Engineer: How does a nanobody hold a surface where exposed hydrophobic side chains sit among charged and polar ones? That is the problem at this site on a BEN domain-containing protein from Araneus ventricosus.

The target is: MELAPGIFIKKDQWLKIASSKTMTVSRLTRNLAVSLWGSETLKGRCVTGTACRRFKKNGIEAKRALTPIKVDAVQNGLRFWLSEHQKKEEQEVLKLASTSTVMKMLSDKIMDLSKQQKNNL

The starting nanobody is: QVQLQESGGGLVQAGGSLRLSCAASGSLYRFASMGWYRQAPGKQRELVAVIFNQSTNYADSVKGRFTISRDNAKNTVYLQMDSLRPEDTAVYYCNAVKIGFYRESYWGQGTQVTVSS

Folding the sequences together gives this model.
């Protein structure tokens, strides 16, 4: 399944994730993020370039922003799931899978992974 | 099925501007990408511009002169063409690629752009 140009997820992997009866927009976003980047890569990333540059100014190595085409893939996957699996209407799909909503959920996932890393020392 | 309808083509003098429109019969949120291609007589169809959710990409020959944009409320994609040259003369086609398990590509019928010297 091609979620964005050159960004693929295996059909079986998609169906396993998307067919869960307890799946939510937030959980799907987080699962797609891990699938497309990996947990270790996500820990080292930031959502916006401004936040990335702030760490560099303080003498800390700047974090790389999330790859834009993979962010597209997450958003496209959410829109497909909401419309084709959850049978939501267009207005609700646009609201639940808005760019700002996706960015917030990705930021929350990165933050959660960073907390887990500190706790595992 | 999704239908794409181009408009805004025509005859213009070199250095002039045109804005192409591509109206889709349905919502744009189902597409992974939308874009513009062109085909001049005796040449192969070539990419001009493509728009994604977070980014755009342009052919080198049109960079800085053409701008692709999208209006989701109107289900429409635009190509603003500035500083037009005779070599921009072609039939311009709208393209959309649907999100799904299989690649599904949709094409408009095309609109003629003619740039005179």
């Amino acid at each position: 399944m091609e979620l964005a140009p050159g960004i693929f997820i295996k059909k079986d992997q998609w169906l396993k994730i998307a067919s869960s009866k307890t799946m939510t927009v937030s959980r799907l976003t987080r699962n797609l993020a891990v699938s497309l980047w990996g947990s270790e890569t996500l820990k080292g990333r930031c959502v916006t370039g401004t936040a990335c540059r702030r760490f560099k100014k303080n003498g800390i190595e700047a974090k790389r922003a999330l790859t834009p085409i993979k962010v597209d893939a997450v958003q496209n996957g959410l829109r497909f799931w909401l419309s084709e699996h959850q049978k939501k209407e267009e207005q609700e799909v646009l609201k639940l899978a808005s760019t700002s909503t996706v960015m917030k959920m990705l930021s929350d996932k990165i933050m959660d992974l960073s907390k887990q890393q500190k706790n595992n020392l | 099925q999704v239908q794409l309808q181009e408009s805004g083509g025509g005859l213009v003098q070199a250095g002039g501007s045109l804005r192409l429109s591509c109206a889709a019969s349905g919502s744009l949120y189902r597409f992974a990408s939308m874009g513009w291609y062109r085909q001049a007589p005796g040449k192969q169809r070539e990419l001009v511009a493509v728009i994604f959710n977070q980014s755009t990409n342009y052919a080198d020959s049109v960079k800085g002169r053409f701008t692709i944009s999208r209006d989701n409320a109107k289900n429409t994609v635009y190509l603003q063409m500035d500083s037009l040259r005779p070599e921009d003369t072609a039939v311009y086609y709208c393209n959309a690629v649907k999100i799904g398990f299989y690649r599904e590509s949709y094409w408009g019928q095309g609109t003629q752009v003619t740039v005179s010297s």

Analyst: It has to cover the greasy parts while finding partners for the polar groups it buries. All the structures and outcomes here are computed, and none is measured. Numbering runs sequentially along each chain, with no antibody scheme. The site combines the target's N-terminal strand with several helices, and all three CDR loops reach it.

Engineer: With the starting design as the running best, what do Y29F, A32Y and Y102E do together?

Analyst: The mutant ranks far worse, and the model cannot place it reliably. Binder Tyr29 originally lies against the target's Arg79, Glu90, Val93 and Leu94, while Ala32 and Tyr102 only graze the surface. Crowding at position 32 is plausible, but the mutations cannot be separated.

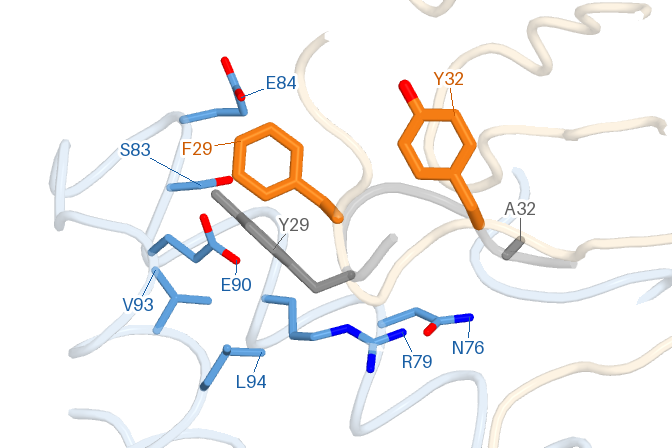
Y29F and A32Y near target Asn76, Arg79 and Glu90, with old side chains gray, new ones orange and target residues blue. The close-ups each come from a single predicted structure, whose polar contacts are dashed; the discussion ignores those that don't recur across predictions.

Engineer: What about F52W, I99L and Y102E?

Analyst: That combination ranks worse. In CDR2, Trp52 adds a hydrogen bond to target Asp72, but its neighbors Asn53 and Gln54 lose contacts with that residue. In CDR3, Leu99 trades target Phe80 for Leu3, and Glu102 finds no lasting partner. No single mutation can be blamed.

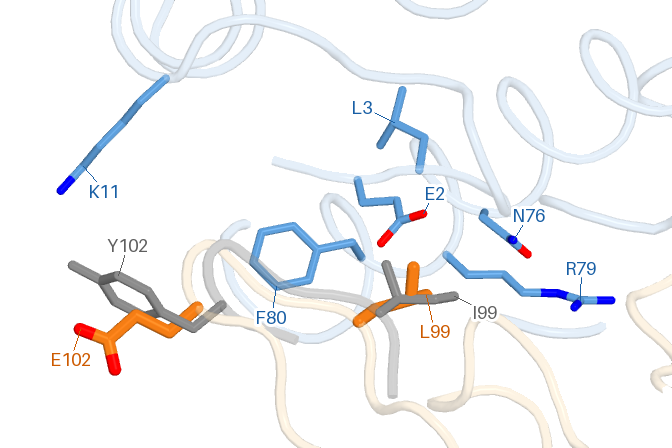
I99L and Y102E with target Leu3, Lys11, Asn76 and Phe80.

Engineer: And Q54R with I99F and F101L?

Analyst: It also ranks worse. Arg54 gives up the glutamine's hydrogen bonds to target Asp72 and Gln75. Phe99 moves from the target's Asn76 and Phe80 to Glu2 and Pro5, and Leu101 keeps only Met1 and Phe80 from the patch the phenylalanine covered. Any of these could contribute.

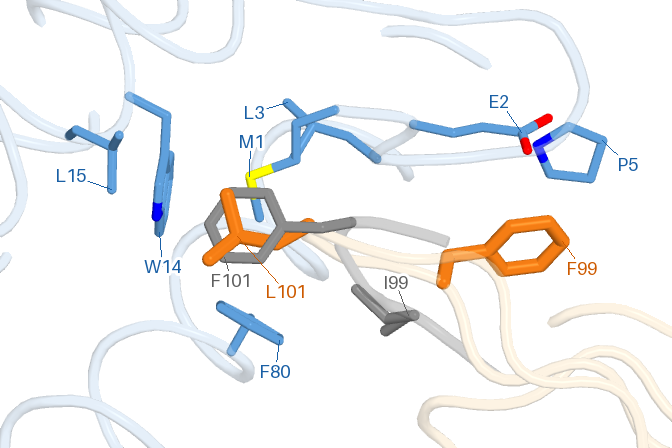
F101L and I99F with target Met1, Pro5, Trp14 and Phe80.

Engineer: How does S27R fare alone, in CDR1?

Analyst: Worse than the running best. The serine's hydrogen bond to target Glu90 gives way to a hydrogen bond with Ser83 and a salt bridge with Glu84. The pose shifts, however, and binder Asn53 loses bonds to target Asp72 and Asn76. The new charge pair may come at the expense of the fit elsewhere.

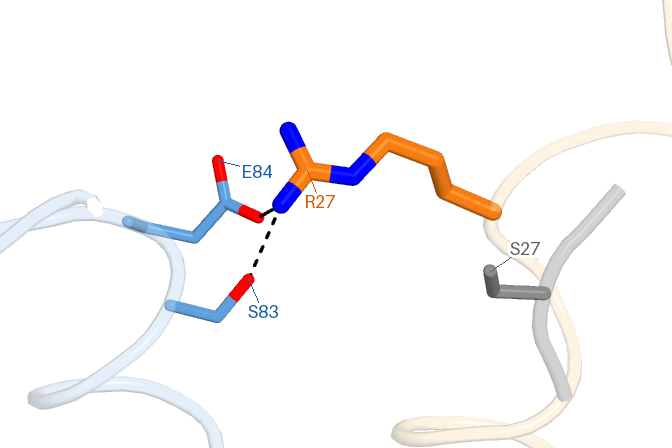
S27R beside target Ser83 and Glu84.

Engineer: F31Y adds just a hydroxyl. What happens?

Analyst: The design ranks worse. The tyrosine rests on target Arg79 and Ser83, where the phenylalanine only brushed Asn76 and Arg79. Meanwhile, CDR2 loses hydrogen bonds to target Asp72 and Gln75, which suggests that closer contact in one loop unsettles another.

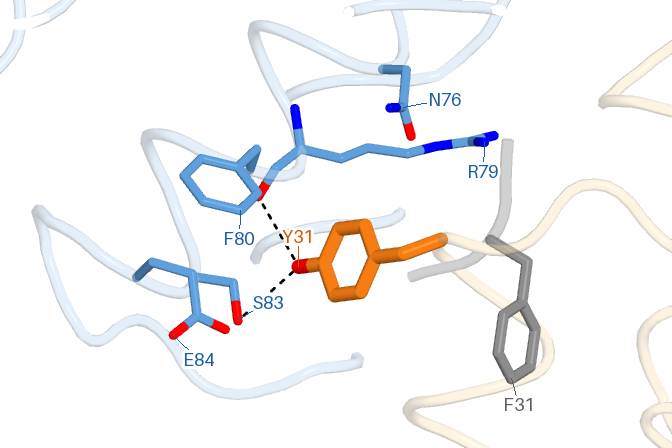
F31Y among target Asn76, Arg79 and Ser83.

Engineer: Suppose we combine A32S, S33Y and F101L.

Analyst: That ranks far worse, with no dependable binding geometry. Binder Ala32 lies close to target Leu3 and Asn76, Ser33 has no regular partner, and Phe101 covers a patch including Trp14 and Leu15. Polarity, bulk and lost surface all change at once, so the cause stays open.

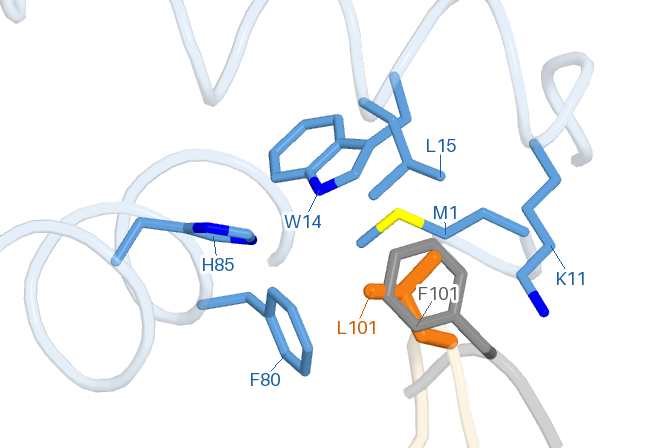
F101L with target Met1, Trp14, Leu15 and Phe80.

Engineer: What does I99Y do by itself?

Analyst: It ranks about the same, so the running best stands. The isoleucine touches target Asn76 and Phe80, whereas the tyrosine lies along the stretch from Glu2 to Pro5. Binder Gly100 gains a backbone hydrogen bond to target Glu2, and Asn53 loses its bond to Asn76. Gains and losses seem to cancel.

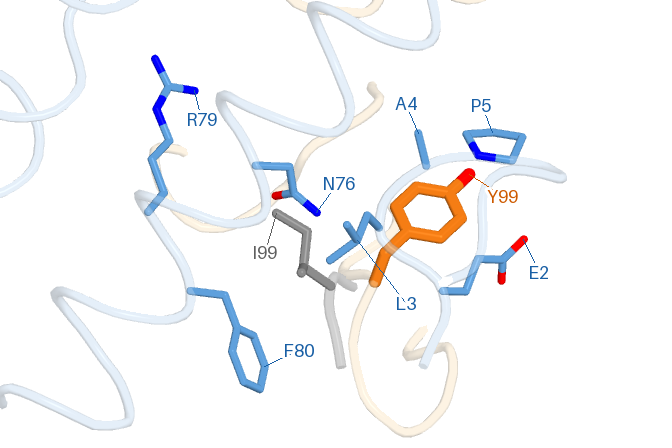
I99Y with target Glu2 to Pro5, Asn76 and Phe80.

Engineer: And R103V, further along CDR3?

Analyst: This one ranks worse. Valine still touches target Glu2 but cannot form the arginine's salt bridge, and binder Phe101 comes away from target Phe80. A long, positively charged side chain probably suits this acidic spot better.

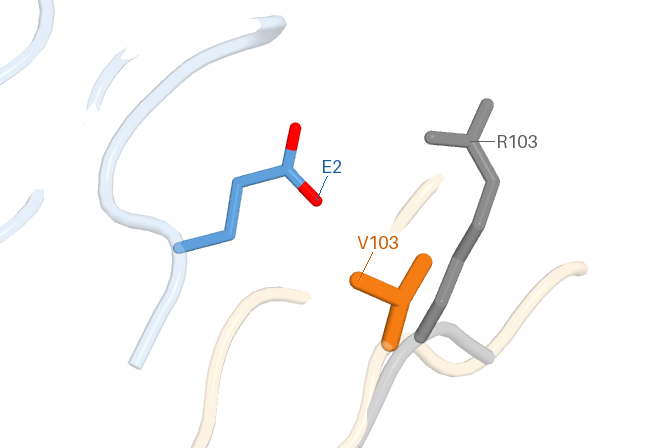
R103V beside target Glu2.

Engineer: Where do R30H, N53W and I99N land?

Analyst: They rank far worse, and the predicted complex is uncertain. Binder Asn53 originally hydrogen-bonds to the target's Asp72, Gln75, Asn76 and Arg79, a network that a bulky indole is unlikely to reproduce. But position 99 also turns polar beside target Phe80, and the previously unpartnered Arg30 changes too.

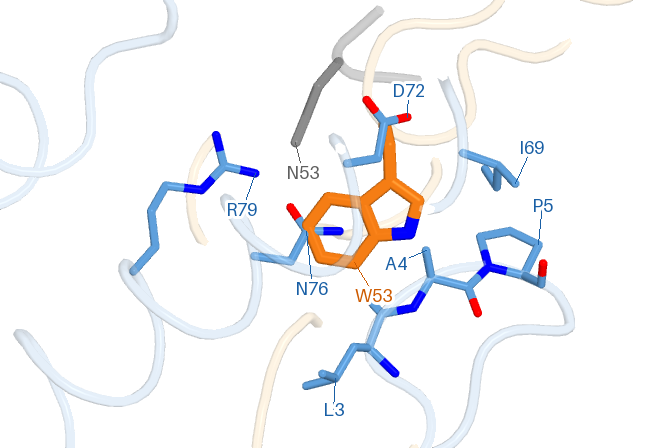
N53W with target Asp72, Asn76 and Arg79.

Engineer: How about S27T, G100E and Y102L?

Analyst: Again the mutant ranks far worse, without a trustworthy pose. Binder Ser27 bonds to target Glu90, Gly100 skims Met1, Glu2 and Phe80, and Tyr102 skims Lys11. A glutamate near Glu2 could be repelled, though this mutant cannot show that.

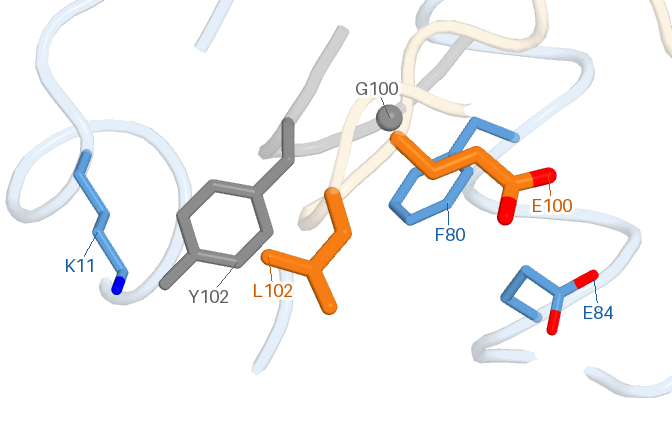
G100E and Y102L with target Lys11, Phe80 and Glu84.

Engineer: What comes of S27N, R30Y and Y102F?

Analyst: The result ranks worse. Asn27 keeps the hydrogen bond to target Glu90, and Tyr30 adds bonds to Ser83 and Glu84. Phe102 has no consistent contact, and binder Phe101 loses target Phe80. With so much gained, the contacts do not readily explain the drop.

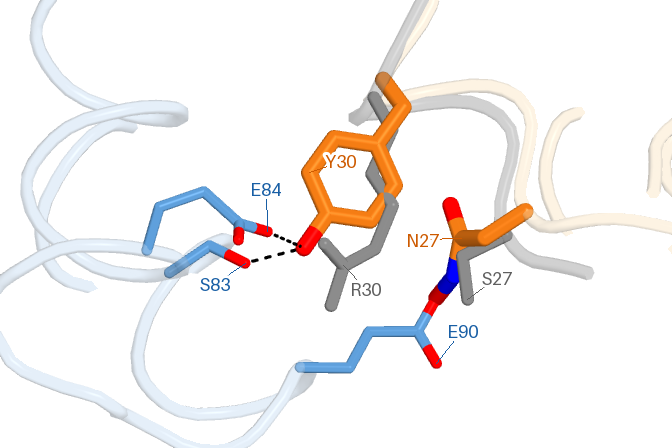
R30Y and S27N with target Ser83, Glu84 and Glu90.

Engineer: What if the only mutation is G100T?

Analyst: It ranks worse. Of the target residues the glycine skimmed, threonine keeps only Met1, and binder Arg70 ends up near target Arg79, a like charge. A beta-branched residue may restrict this part of CDR3 and tilt the binder.

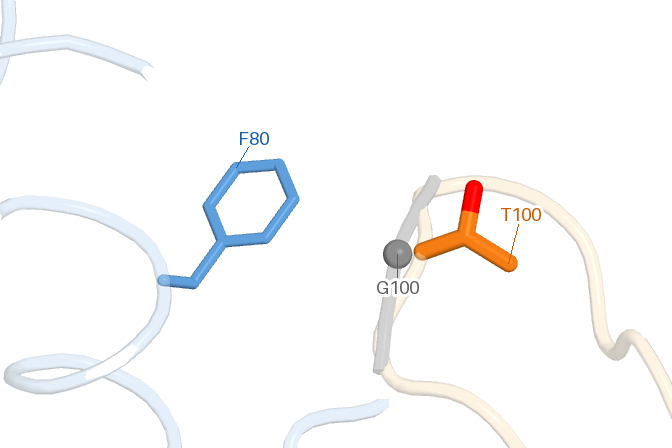
G100T near target Phe80.

Engineer: And F52W on its own?

Analyst: It ranks better and becomes the running best. Tryptophan keeps the phenylalanine's contacts with target Pro5 and Ile69, and adds contact and a hydrogen bond with Asp72. An indole offers both a broad nonpolar face and an NH donor, which plausibly suits a hydrophobic patch bordered by a carboxylate. CDR1 adjusts too, with Tyr29 taking over the bond to target Glu90 from Ser27. The earlier setback with F52W therefore seems to involve its companion mutations.

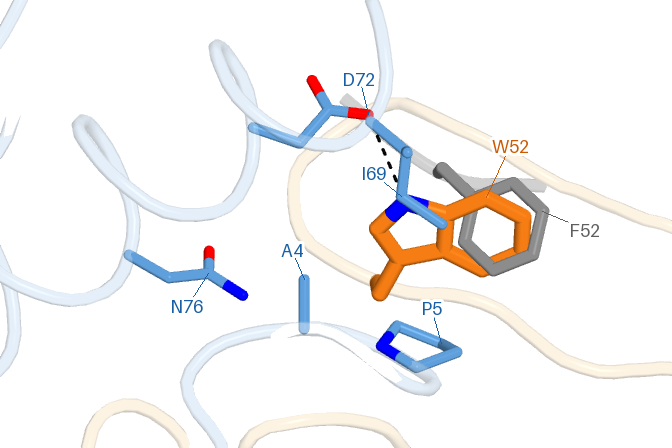
F52W with target Pro5, Ile69 and Asp72.

Engineer: Keeping Trp52, what do I99L, G100S and F101L do?

Analyst: They rank better, and all are carried into the new running best. Leu99 adds target Asn76 to the isoleucine's contacts in this background, Leu3 and Phe80. Ser100 touches the target only lightly, and Leu101 keeps just Trp14. Elsewhere, binder Ser27 regains target Glu90, Tyr29 regains Leu94, and Asn53 bonds to Asn76. The reshaped CDR3 may let the other loops settle, but the credit belongs to the set, since both leucines also appear in mutants that rank worse.

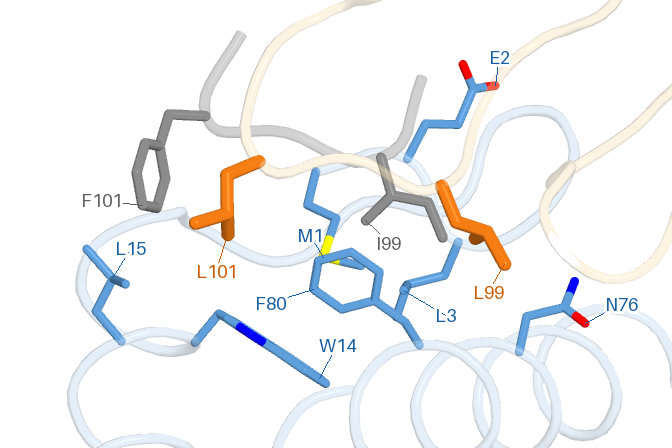
F101L and I99L with target Leu3, Trp14, Asn76 and Phe80.

Engineer: From there, does S55N change anything?

Analyst: The ranking is essentially level, so Ser55 stays. Serine and asparagine both hydrogen-bond to target Asp72, and either small polar side chain appears to serve.

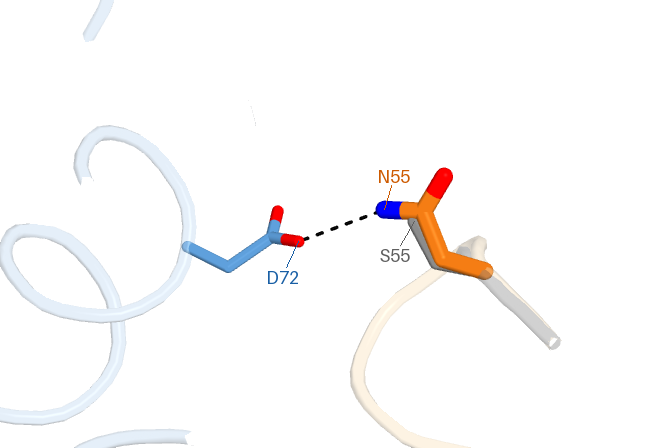
S55N beside target Asp72.

Engineer: What about Y29K, L99S and L101F?

Analyst: That mutant ranks far worse, and no convincing arrangement emerges. It removes the binder's ring from target Val93 and Leu94, puts lysine near Arg79, and shrinks the side chain covering Leu3 and Phe80. Those losses are likely suspects, although restoring phenylalanine beside target Trp14 cannot be judged separately.

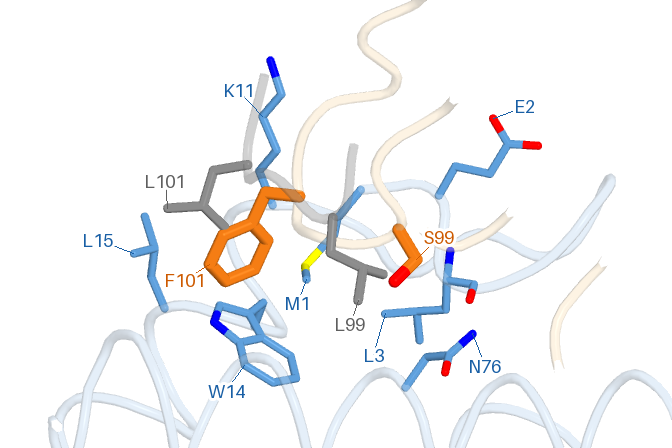
L101F and L99S with target Leu3, Trp14 and Asn76.

Engineer: How does A32K do alone?

Analyst: It ranks far worse, leaving the binder's position unresolved. In the running best, the alanine's methyl sits against target Leu3, where a long charged chain probably does not fit. Tyrosine and serine here also belong to mutants that rank far worse, consistent with a preference for something small and nonpolar.

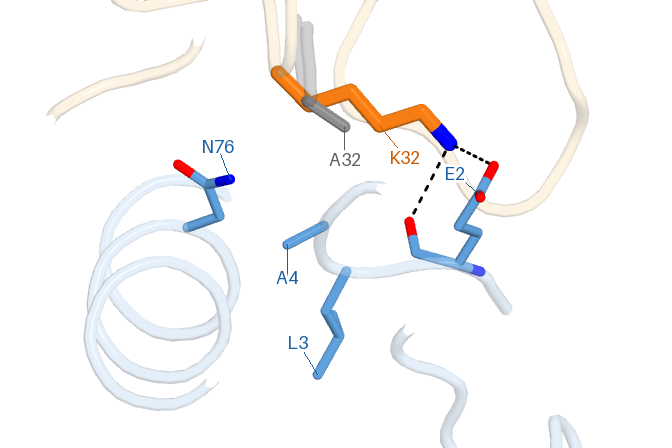
A32K with target Glu2, Leu3 and Asn76.

Engineer: And if W52F puts the original residue back?

Analyst: The design ranks far worse. Phenylalanine still touches target Pro5, Ile69 and Asp72, but its ring cannot hydrogen-bond to the carboxylate. Binder Gln54 and Ser55 gain backbone bonds to Asp72, apparently without compensating. Tryptophan is thus preferred with either version of CDR3, plausibly for its NH and larger surface.

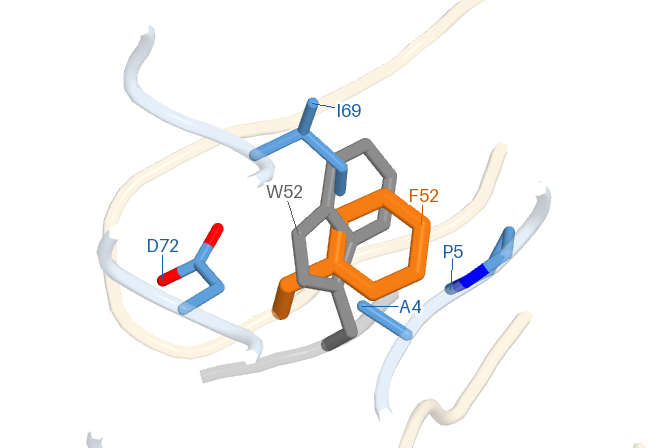
W52F with target Pro5, Ile69 and Asp72.

Engineer: What do R30Y, S33F and L99D give?

Analyst: A mutant that ranks far worse and has no credible docked position. In the running best, binder Arg30 forms a salt bridge with target Glu84, Ser33 sits against Pro5, and Leu99 covers Leu3 and Phe80. The mutations remove a charge pair, add bulk and put an acid on a greasy patch, any of which could hurt.

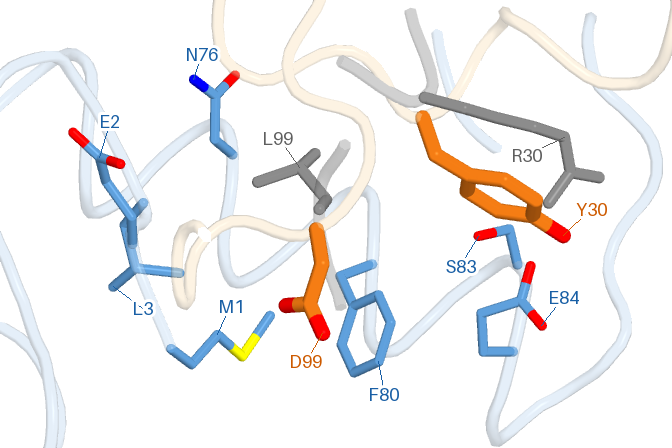
L99D and R30Y with target Leu3, Phe80 and Glu84.

Engineer: So which design is best overall?

Analyst: The one carrying F52W, I99L, G100S and F101L. It ranks far better than the start and has a confidently predicted interface, though whether it really binds is unknown.

Its sequence is: QVQLQESGGGLVQAGGSLRLSCAASGSLYRFASMGWYRQAPGKQRELVAVIWNQSTNYADSVKGRFTISRDNAKNTVYLQMDSLRPEDTAVYYCNAVKLSLYRESYWGQGTQVTVSS

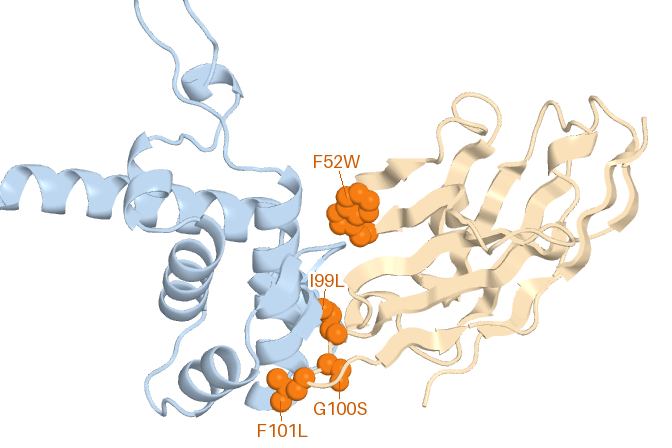
The final complex, with the target pale blue, the binder pale orange and side chains that differ from the start as orange spheres.

Engineer: What does this target want from a binder?

Analyst: The predictions most clearly favor tryptophan at binder position 52, covering target Pro5 and Ile69 while bonding to Asp72. Beside it, they favor small polar residues, with Asn53 bonding to target Gln75 and Asn76, and serine or asparagine at 55 bonding to Asp72.

In CDR1, the favored design has Tyr29 over the target's Arg79, Val93 and Leu94, Ser27 paired with Glu90, Arg30 with Glu84, and a compact Ala32 against Leu3. In CDR3, it has Leu99 spanning target Leu3 and Phe80, a small residue at 100 and Leu101 against Trp14, though these are supported only as a set. Arginine is preferred to valine at 103, even if it ends up against target Phe8 rather than paired with Glu2.

The predictions argue against lysine at 32, arginine at 27, tyrosine at 31 and threonine at 100. Less certainly, because the evidence comes from combined mutations, they disfavor bulk at 33 or 53 and small polar or acidic residues at 99. They favor a new contact when the other loops can keep their fit.